Biochemist: How does this 69-residue minibinder sit on its target, a phosphoadenosine phosphosulphate reductase domain-containing protein from Pseudomonadota?

Target: MSAVSLSEAQLNDINGELRNSHPDDIIRWALSLQKKTIVTTNFGPFEAAILNMVAQQAPDMPVVCVDHGYNTDATYQFAQSITERLKLKVDYFTPKVTAKRRAVAMGGIPSIDDEAAHDAFTQEVKLEPFSRAMNTYQPEVWLTAIRKEQTPFRDSLDIVTVDPKTQVIKVAPLFYWTELDLEEYMYTNDLPNEEDYYDPTKVLKNRECGLHIGK

Starting binder: MSANSSLASLLLAFLMDEFADVDIDDEDYAIMKEYVDIVFNGDEPSPELRRAFNKLMARLWEEQQERRQ

The two are predicted to dock like this:
């Protein structure tokens, strides 16, 4: 077993060294493994940072996105813009029943009070497309933009972790970065952010009409 | 869930990544982890846990949509 995977001691040593490294060097380390590698993104705030770092070092790396079909206009507009700018190789994994079809056939997103419908919704729009993406790519290394500030503290989380069952090496190059670090990186590299695509008139319309998502 | 059971172990990481721009506290994480651990072993969650997980997913979804406007 240890001949095929990283030991706990090796992981501790690697993470100890990588914590002092720039995310570009962490990505370079991940690429040095010469394993099948993907990056996943939801095209949310600050995602341009990891995508730029990947595009500069491995322009042919698949960028995998589970596109459930219910992202905001801003998210979809940002996704298109950053894909074109960075020449990303994006592969979208969508539900088998599209959002438009669900709206017509099922009344859209089910009420939380309809437990059976809501359970099916979660499985159909998020879990199944993710499983299909992982079966398609069968990655050995999985890059994400997750940061420590965004998750509850856990002893098993760090820049590099290994999934015990699949042996997938998960690498979070930005794990110890703050929002300020991200803002500085994106400003220095003149990168757009997903929030640049928000429509202020939609906020005003929602408030003026009393139409609020979740209010 | 009919997802490939050999990949179910990555589900927690996926959910944390999907909702990374929304605040997830320790109780939320515990619900996600318990649900995923049961599904990872190929078992069915109790009705109570399934309800808690689905309510959590709906809440995180709505919070994410609100933040991305």
């Amino acid at each position: 077993m240890s001949a095929v995977s990283l030991s706990e001691a090796q992981l501790n040593d690697i993470n100890g060294e990588l914590r002092n490294s720039h995310p570009d060097d962490i990505i370079r380390w991940a690429l040095s493994l010469q394993k099948k590698t993907i990056v996943t993104t939801n095209f949310g705030p600050f995602e341009a940072a990891i995508l730029n770092m990947v595009a500069q070092q491995a322009p042919d790396m698949p960028v995998v996105c589970v596109d459930h079909g219910y992202n905001t206009d801003a998210t979809y507009q940002f996704a298109q813009s950053i894909t074109e700018r960075l020449k990303l190789k994006v592969d979208y994994f969508t539900p088998k029943v599209t959002a438009k079809r669900r709206a017509v056939a099922m009344g859209g997103i089910p009420s939380i009070d309809d437990e059976a419908a809501h359970d099916a919704f979660t499985q159909e729009v998020k879990l199944e497309p993710f499983s299909r993406a992982m079966n398609t790519y069968q990655p050995e290394v999985w890059l994400t933009a997750i940061r420590k500030e965004q998750t509850p503290f856990r002893d098993s989380l760090d820049i590099v972790t290994v999934d015990p069952k699949t042996q997938v090496i998960k690498v979070a190059p930005l794990f110890y970065w703050t929002e300020l670090d991200l803002e500085e990186y994106m400003y220095t590299n003149d990168l757009p952010n997903e929030e640049d695509y928000y429509d202020p008139t939609k906020v005003l319309k929602n408030r003026e009409c009393g139409l609020h998502i979740g209010k | 869930m009919s997802a490939n059971s050999s990949l179910a172990s990555l589900l927690l990481a996926f959910l944390m990544d999907e909702f990374a721009d929304v605040d997830i506290d320790d109780e939320d994480y515990a619900i996600m982890k318990e649900y995923v651990d049961i599904v990872f072993n190929g078992d069915e969650p109790s009705p109570e846990l399934r309800r808690a997980f689905n309510k959590l997913m709906a809440r995180l979804w709505e919070e994410q949509q609100e933040r991305r406007q």

Structural biologist: Its first helix lays Leu10 and Phe14 against a hydrophobic patch around target Phe130. Its third brings Trp61 to target Tyr70, and pairs Arg50 and Arg51 with target Asp119 and Glu115. All structures and outcomes here are computed predictions, untested by experiment.

Biochemist: How would the first step, L7T, change engagement with the target?

Structural biologist: Predicted engagement stays about the same. Threonine touches target Met134 from the first helix, as leucine does. The starting design remains our baseline, which changes only when a substitution improves on it.

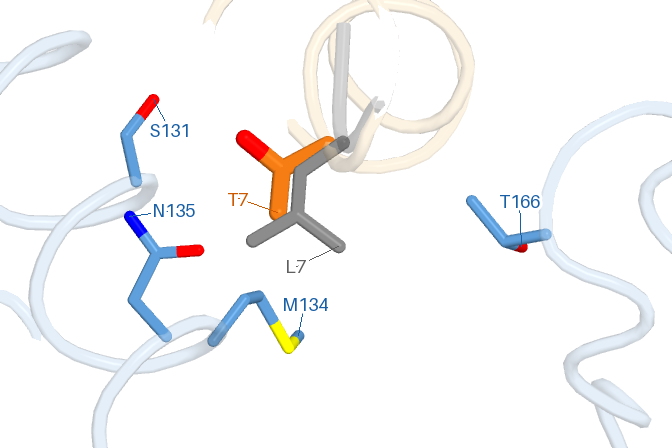
L7T, with the old side chain gray, the new orange, and target residues including Met134 blue. The close-ups each come from a single predicted structure, whose polar contacts are dashed; the text goes by what most predictions agree on, which may be fewer bonds.

Biochemist: Is D21P worse at binding than the baseline?

Structural biologist: No, it is predicted to be equivalent. Proline gives up this loop position's contact with target Pro45, while binder Asn54 gains contacts with target Glu115 and Ala116.

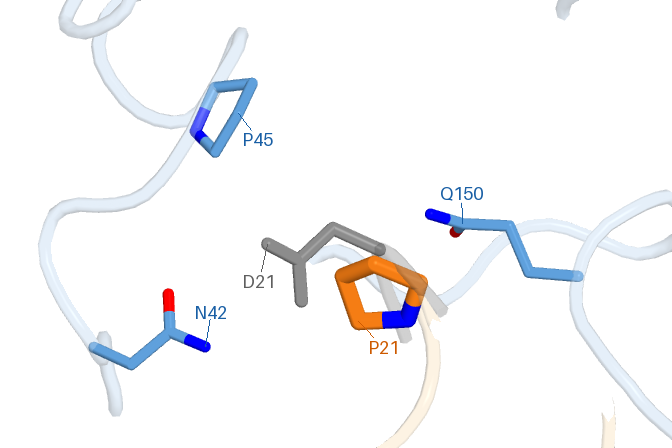
D21P beside target Asn42, Pro45 and Gln150.

Biochemist: I'm considering ordering A58V. Does it bind better or worse?

Structural biologist: Neither, by prediction. Like alanine, valine meets target Ile112 and His118 from the third helix, so its extra bulk finds no new partner.

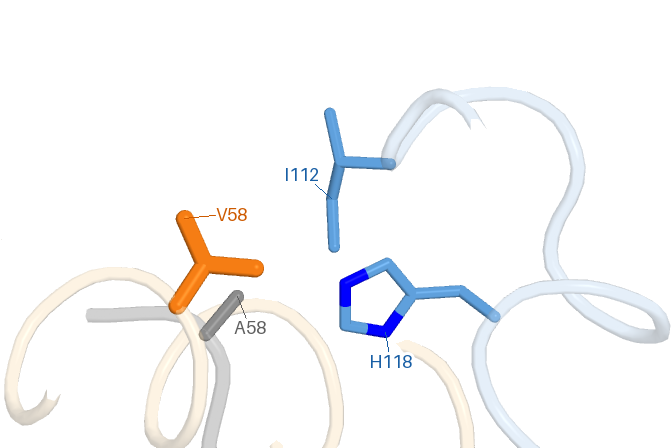
A58V with target Ile112 and His118.

Biochemist: What would M57Q do to engagement?

Structural biologist: It weakens predicted engagement. The third-helix methionine rests against target Thr122, which glutamine only grazes, and binder Phe19 loses target Lys126. A polar amide may cover threonine's methyl group less well.

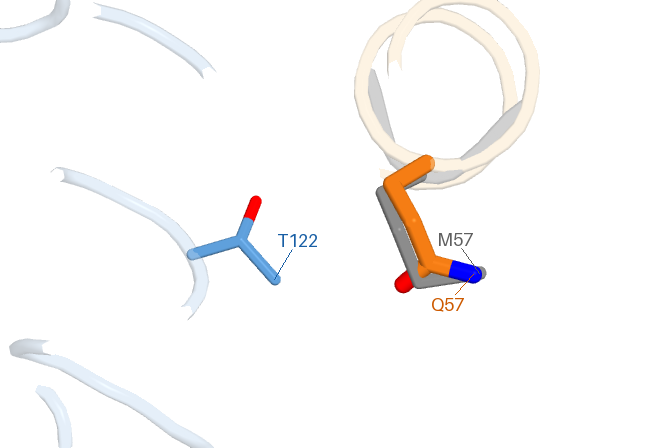
M57Q near target Thr122.

Biochemist: Is M1V a worse binder than the baseline?

Structural biologist: No, they are modelled as comparable. Neither residue keeps a lasting hold on the target from the binder's N-terminus.

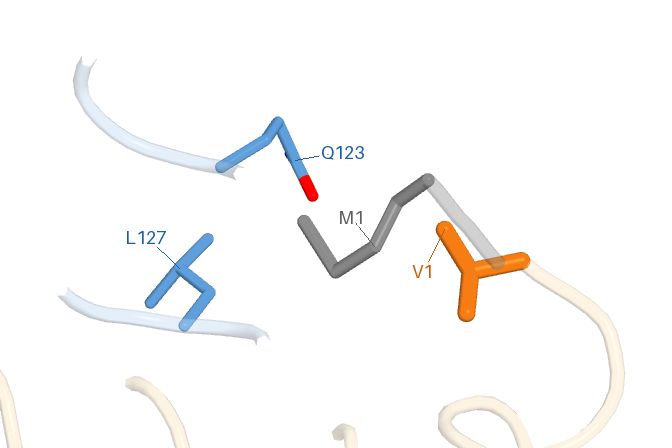
M1V with target Gln123 and Leu127.

Biochemist: If I order L7V, should I expect better or worse binding?

Structural biologist: Expect about the same. Valine touches target Ser131 instead of Met134. Together with threonine, that suggests a position tolerant of smaller side chains.

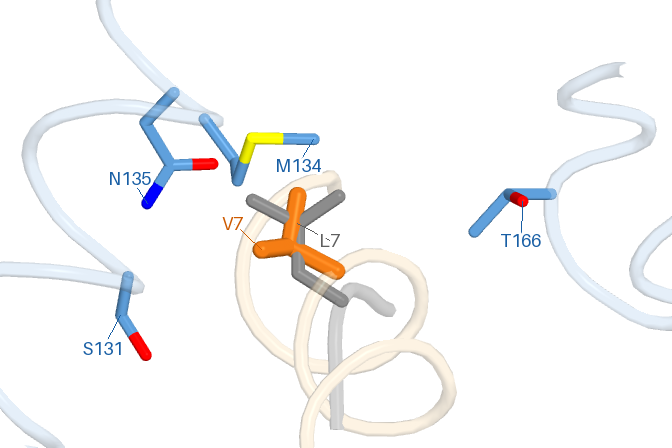
L7V beside target Ser131 and Met134.

Biochemist: How does I24V affect engagement?

Structural biologist: Computed engagement is essentially unchanged. This binder loop residue still reaches target Pro152 with one carbon fewer.

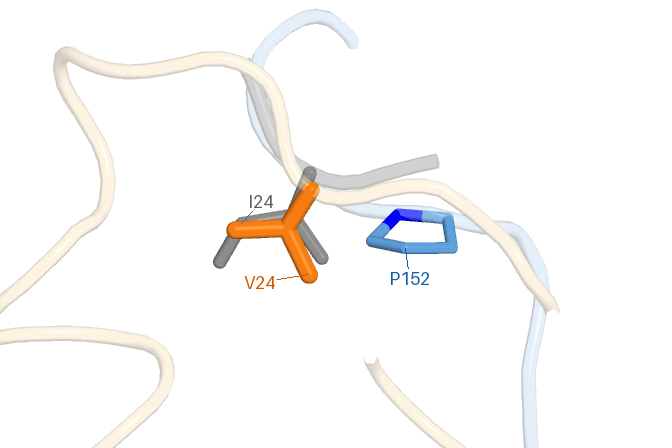
I24V with target Pro152.

Biochemist: Does A3P bind worse?

Structural biologist: No, the prediction is level with the baseline. Neither alanine nor proline makes a stable target contact from the binder's opening loop.

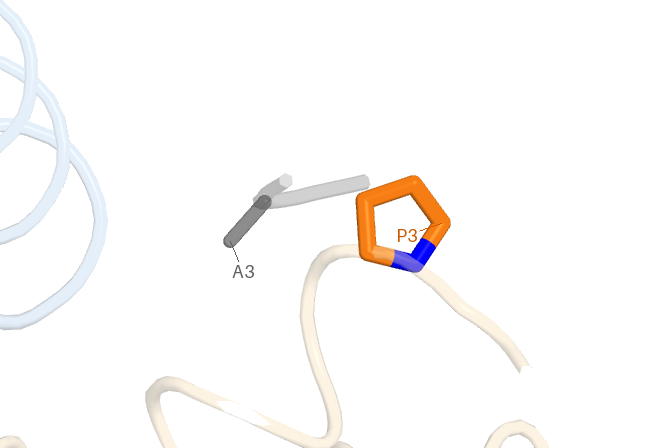
A3P, with the old binder overlaid on the new pose and no target residue near enough to draw.

Biochemist: Would ordering L10E get me a better or worse binder?

Structural biologist: Worse; predicted binding drops. Leucine nestles among target Phe130, Trp142, Asp163, Thr166 and Val168. Glutamate hydrogen-bonds to Thr166 but loses Val168 and brings its negative charge near Asp163. Repulsion and the greasy surroundings probably outweigh the new bond.

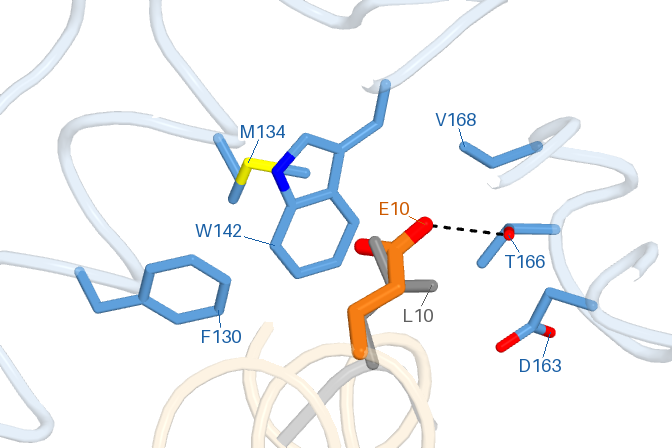
L10E among target Phe130, Trp142, Asp163 and Thr166.

Biochemist: How would F53Y change engagement?

Structural biologist: It strengthens predicted engagement and becomes the baseline. In the third helix, phenylalanine only brushes target Thr122, and tyrosine only brushes Thr122 and Leu127, so direct contacts explain little. The gain may be indirect: binder Asn54 now hydrogen-bonds to target His118 and the Asp119 backbone, and binder Tyr35 meets Asp119, although binder Leu10 loses target Phe130.

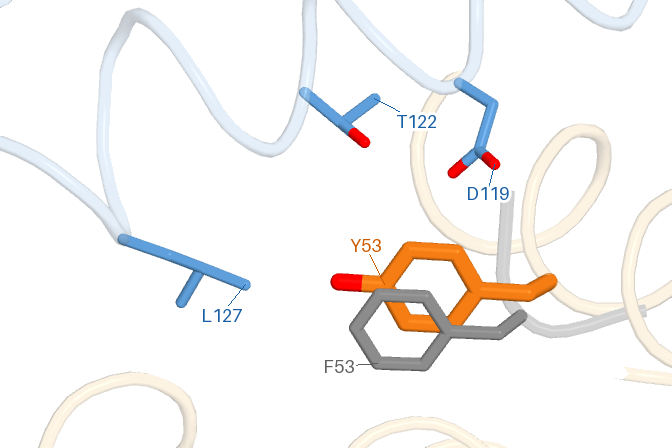
F53Y near target Asp119, Thr122 and Leu127.

Biochemist: Is W61F worse than this new baseline?

Structural biologist: No, it is predicted to bind similarly. Phenylalanine keeps target Tyr70 and Ile109 but gives up His68, Phe121, Val125 and Lys126. The contacts don't explain why that costs so little.

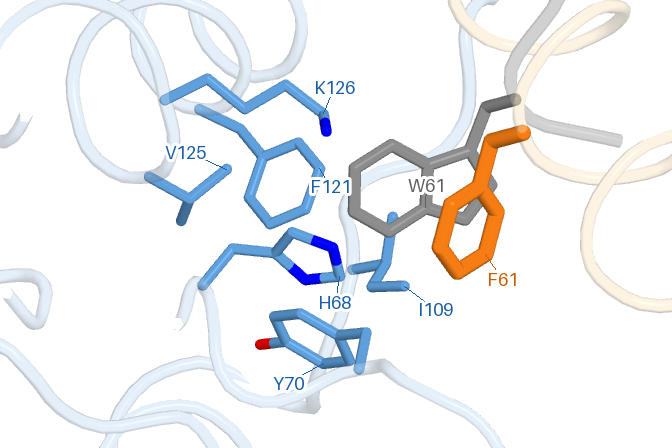
W61F with target His68, Tyr70, Ile109 and Lys126.

Biochemist: I'm weighing an order for D17Q. Better or worse?

Structural biologist: Far worse; predicted binding drops sharply. The first-helix aspartate lies against target Thr144. Glutamine keeps that contact, reaches target Ile146 and hydrogen-bonds to target Thr40. Despite further gains elsewhere, binder Tyr35 loses target Asp119 and Gln123, and binder Arg50 no longer rests against Asp119. The local gains may come at the expense of the wider fit.

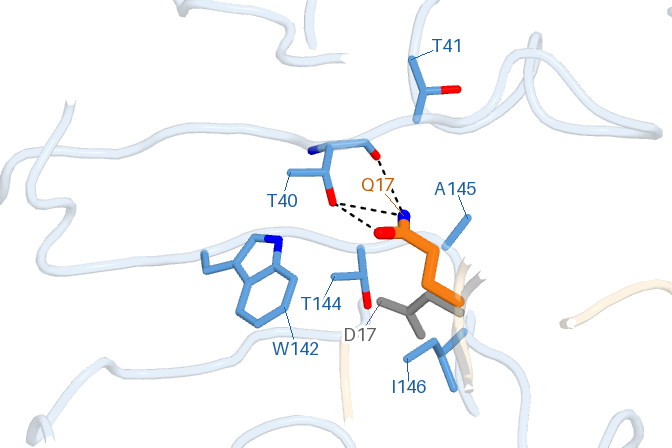
D17Q beside target Thr40, Thr144 and Ile146.

Biochemist: What does F14M do to engagement?

Structural biologist: It weakens modelled engagement. Phenylalanine spans target Val66, Lys126 and Phe130, whereas methionine retains only Phe130. Binder Asn54 and Gln65 also lose hydrogen bonds to the target backbone. A flexible chain seems to fill this site less well than a ring.

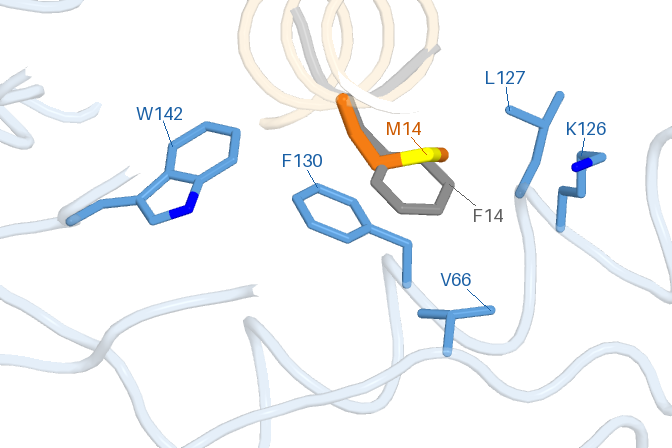
F14M with target Val66, Lys126 and Phe130.

Biochemist: Is R68K worse than the baseline?

Structural biologist: Yes, it is predicted to be worse. Near the binder's C-terminus, arginine skims a broad stretch of the target. Lysine hydrogen-bonds to target Thr75, forms a salt bridge with Glu194 and leans on Tyr198. Those contacts don't explain a decline, though binder Gln65 losing its bond to the target Tyr70 backbone might.

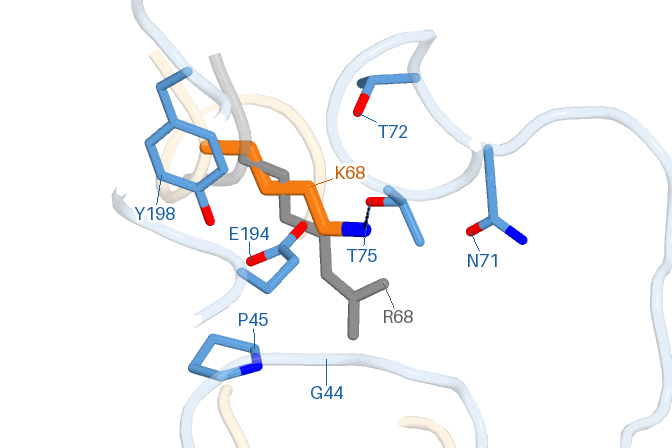
R68K near target Thr75, Glu194 and Tyr198.

Biochemist: Suppose I order F14R. Does binding improve or drop?

Structural biologist: It drops steeply in the prediction. Arginine keeps target Val66 and Phe130, trades Lys126 for Trp142 and hydrogen-bonds to the Val66 backbone, but a charge among these hydrophobic residues is probably costly. Binder Leu15, Asp17 and Glu18 lose contacts too, though Leu7 and Leu10 gain some.

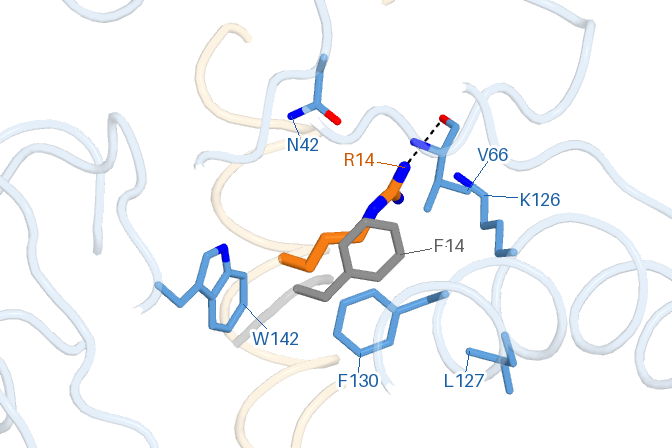
F14R among target Val66, Phe130 and Trp142.

Biochemist: How would L11A alter engagement?

Structural biologist: It strengthens computed engagement, and joins F53Y in the baseline. The first-helix leucine touches target Leu127 and Phe130; alanine keeps only Phe130. Meanwhile binder Leu10 regains Phe130 and binder Tyr53 settles against target Thr122, although binder Trp61 loses target Ile109. Less bulk may let the surrounding side chains seat better.

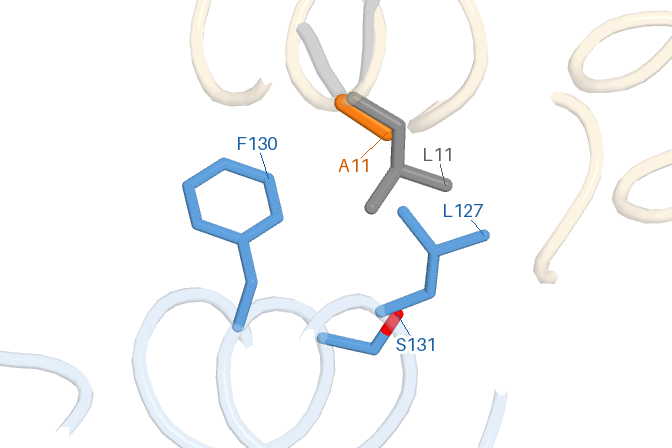
L11A beside target Leu127, Phe130 and Ser131.

Biochemist: Does F14W bind worse than that baseline?

Structural biologist: No, it is expected to be equivalent, so phenylalanine stays. Tryptophan keeps target Val66, Lys126 and Phe130 and adds Trp142, while binder Tyr53 loses its snug contact with target Thr122. Given methionine and arginine, the site seems to prefer an aromatic ring.

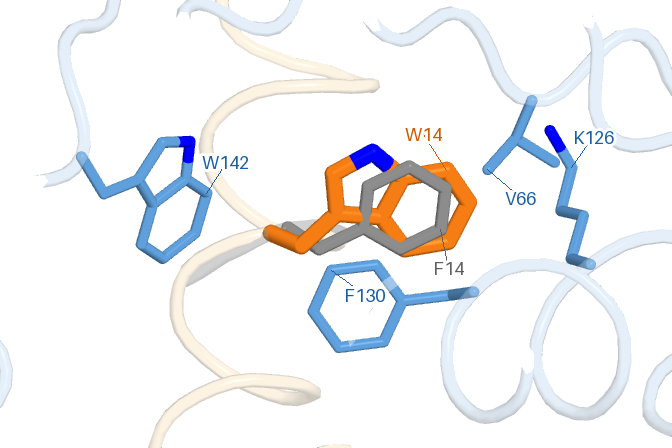
F14W with target Val66, Lys126, Phe130 and Trp142.

Biochemist: Would F19L be a better or worse binder to order?

Structural biologist: Worse; predicted binding falls. The first-helix phenylalanine lies against target Lys126, while leucine finds no lasting partner. Binder Glu18 loses its salt bridge to that lysine, and binder Asp17 and Asn54 each lose an interaction. The ring may help position the lysine for pairing.

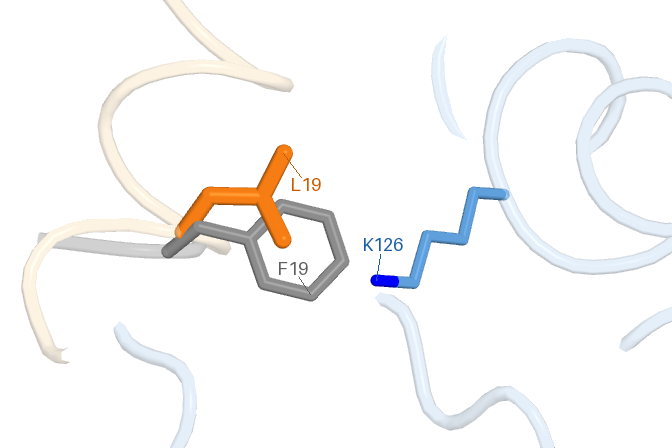
F19L near target Lys126.

Biochemist: Which design comes out best overall?

Structural biologist: The one carrying F53Y and L11A. It is predicted to bind far better than the start, with a confidently modelled interface.

Final binder: MSANSSLASLALAFLMDEFADVDIDDEDYAIMKEYVDIVFNGDEPSPELRRAYNKLMARLWEEQQERRQ

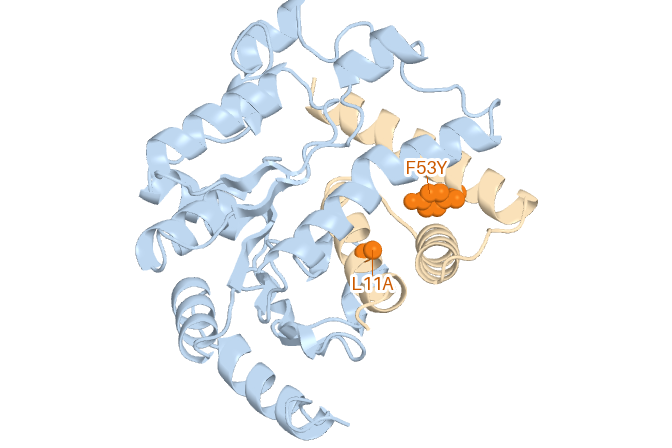
The final complex, with the target pale blue, the binder pale orange, and the L11A and F53Y side chains as orange spheres.

Biochemist: So what does this target want from a binder?

Structural biologist: On the first helix, the predictions favor hydrophobic Leu10 and an aromatic ring at position 14 against the patch around target Phe130, with small alanine at position 11. They also favor keeping binder Phe19 beside Glu18, both engaging target Lys126.

On the third helix, they favor tyrosine at 53 and methionine at 57 against target Thr122, and arginine over lysine at 68. The best model also has binder Arg50, Arg51, Asn54 and second-helix Tyr35 making polar contacts around target Glu115 and Asp119, though no step varies those residues. Binder positions 1, 3, 7, 21, 24, 58 and 61 tolerate the substitutions tried without clear gain.

The predictions disfavor glutamate at binder position 10, arginine at 14, loss of the rings at 14 or 19, and glutamine at 17 or 57. They favor preserving the fit of the whole interface over adding a local hydrogen bond at its expense.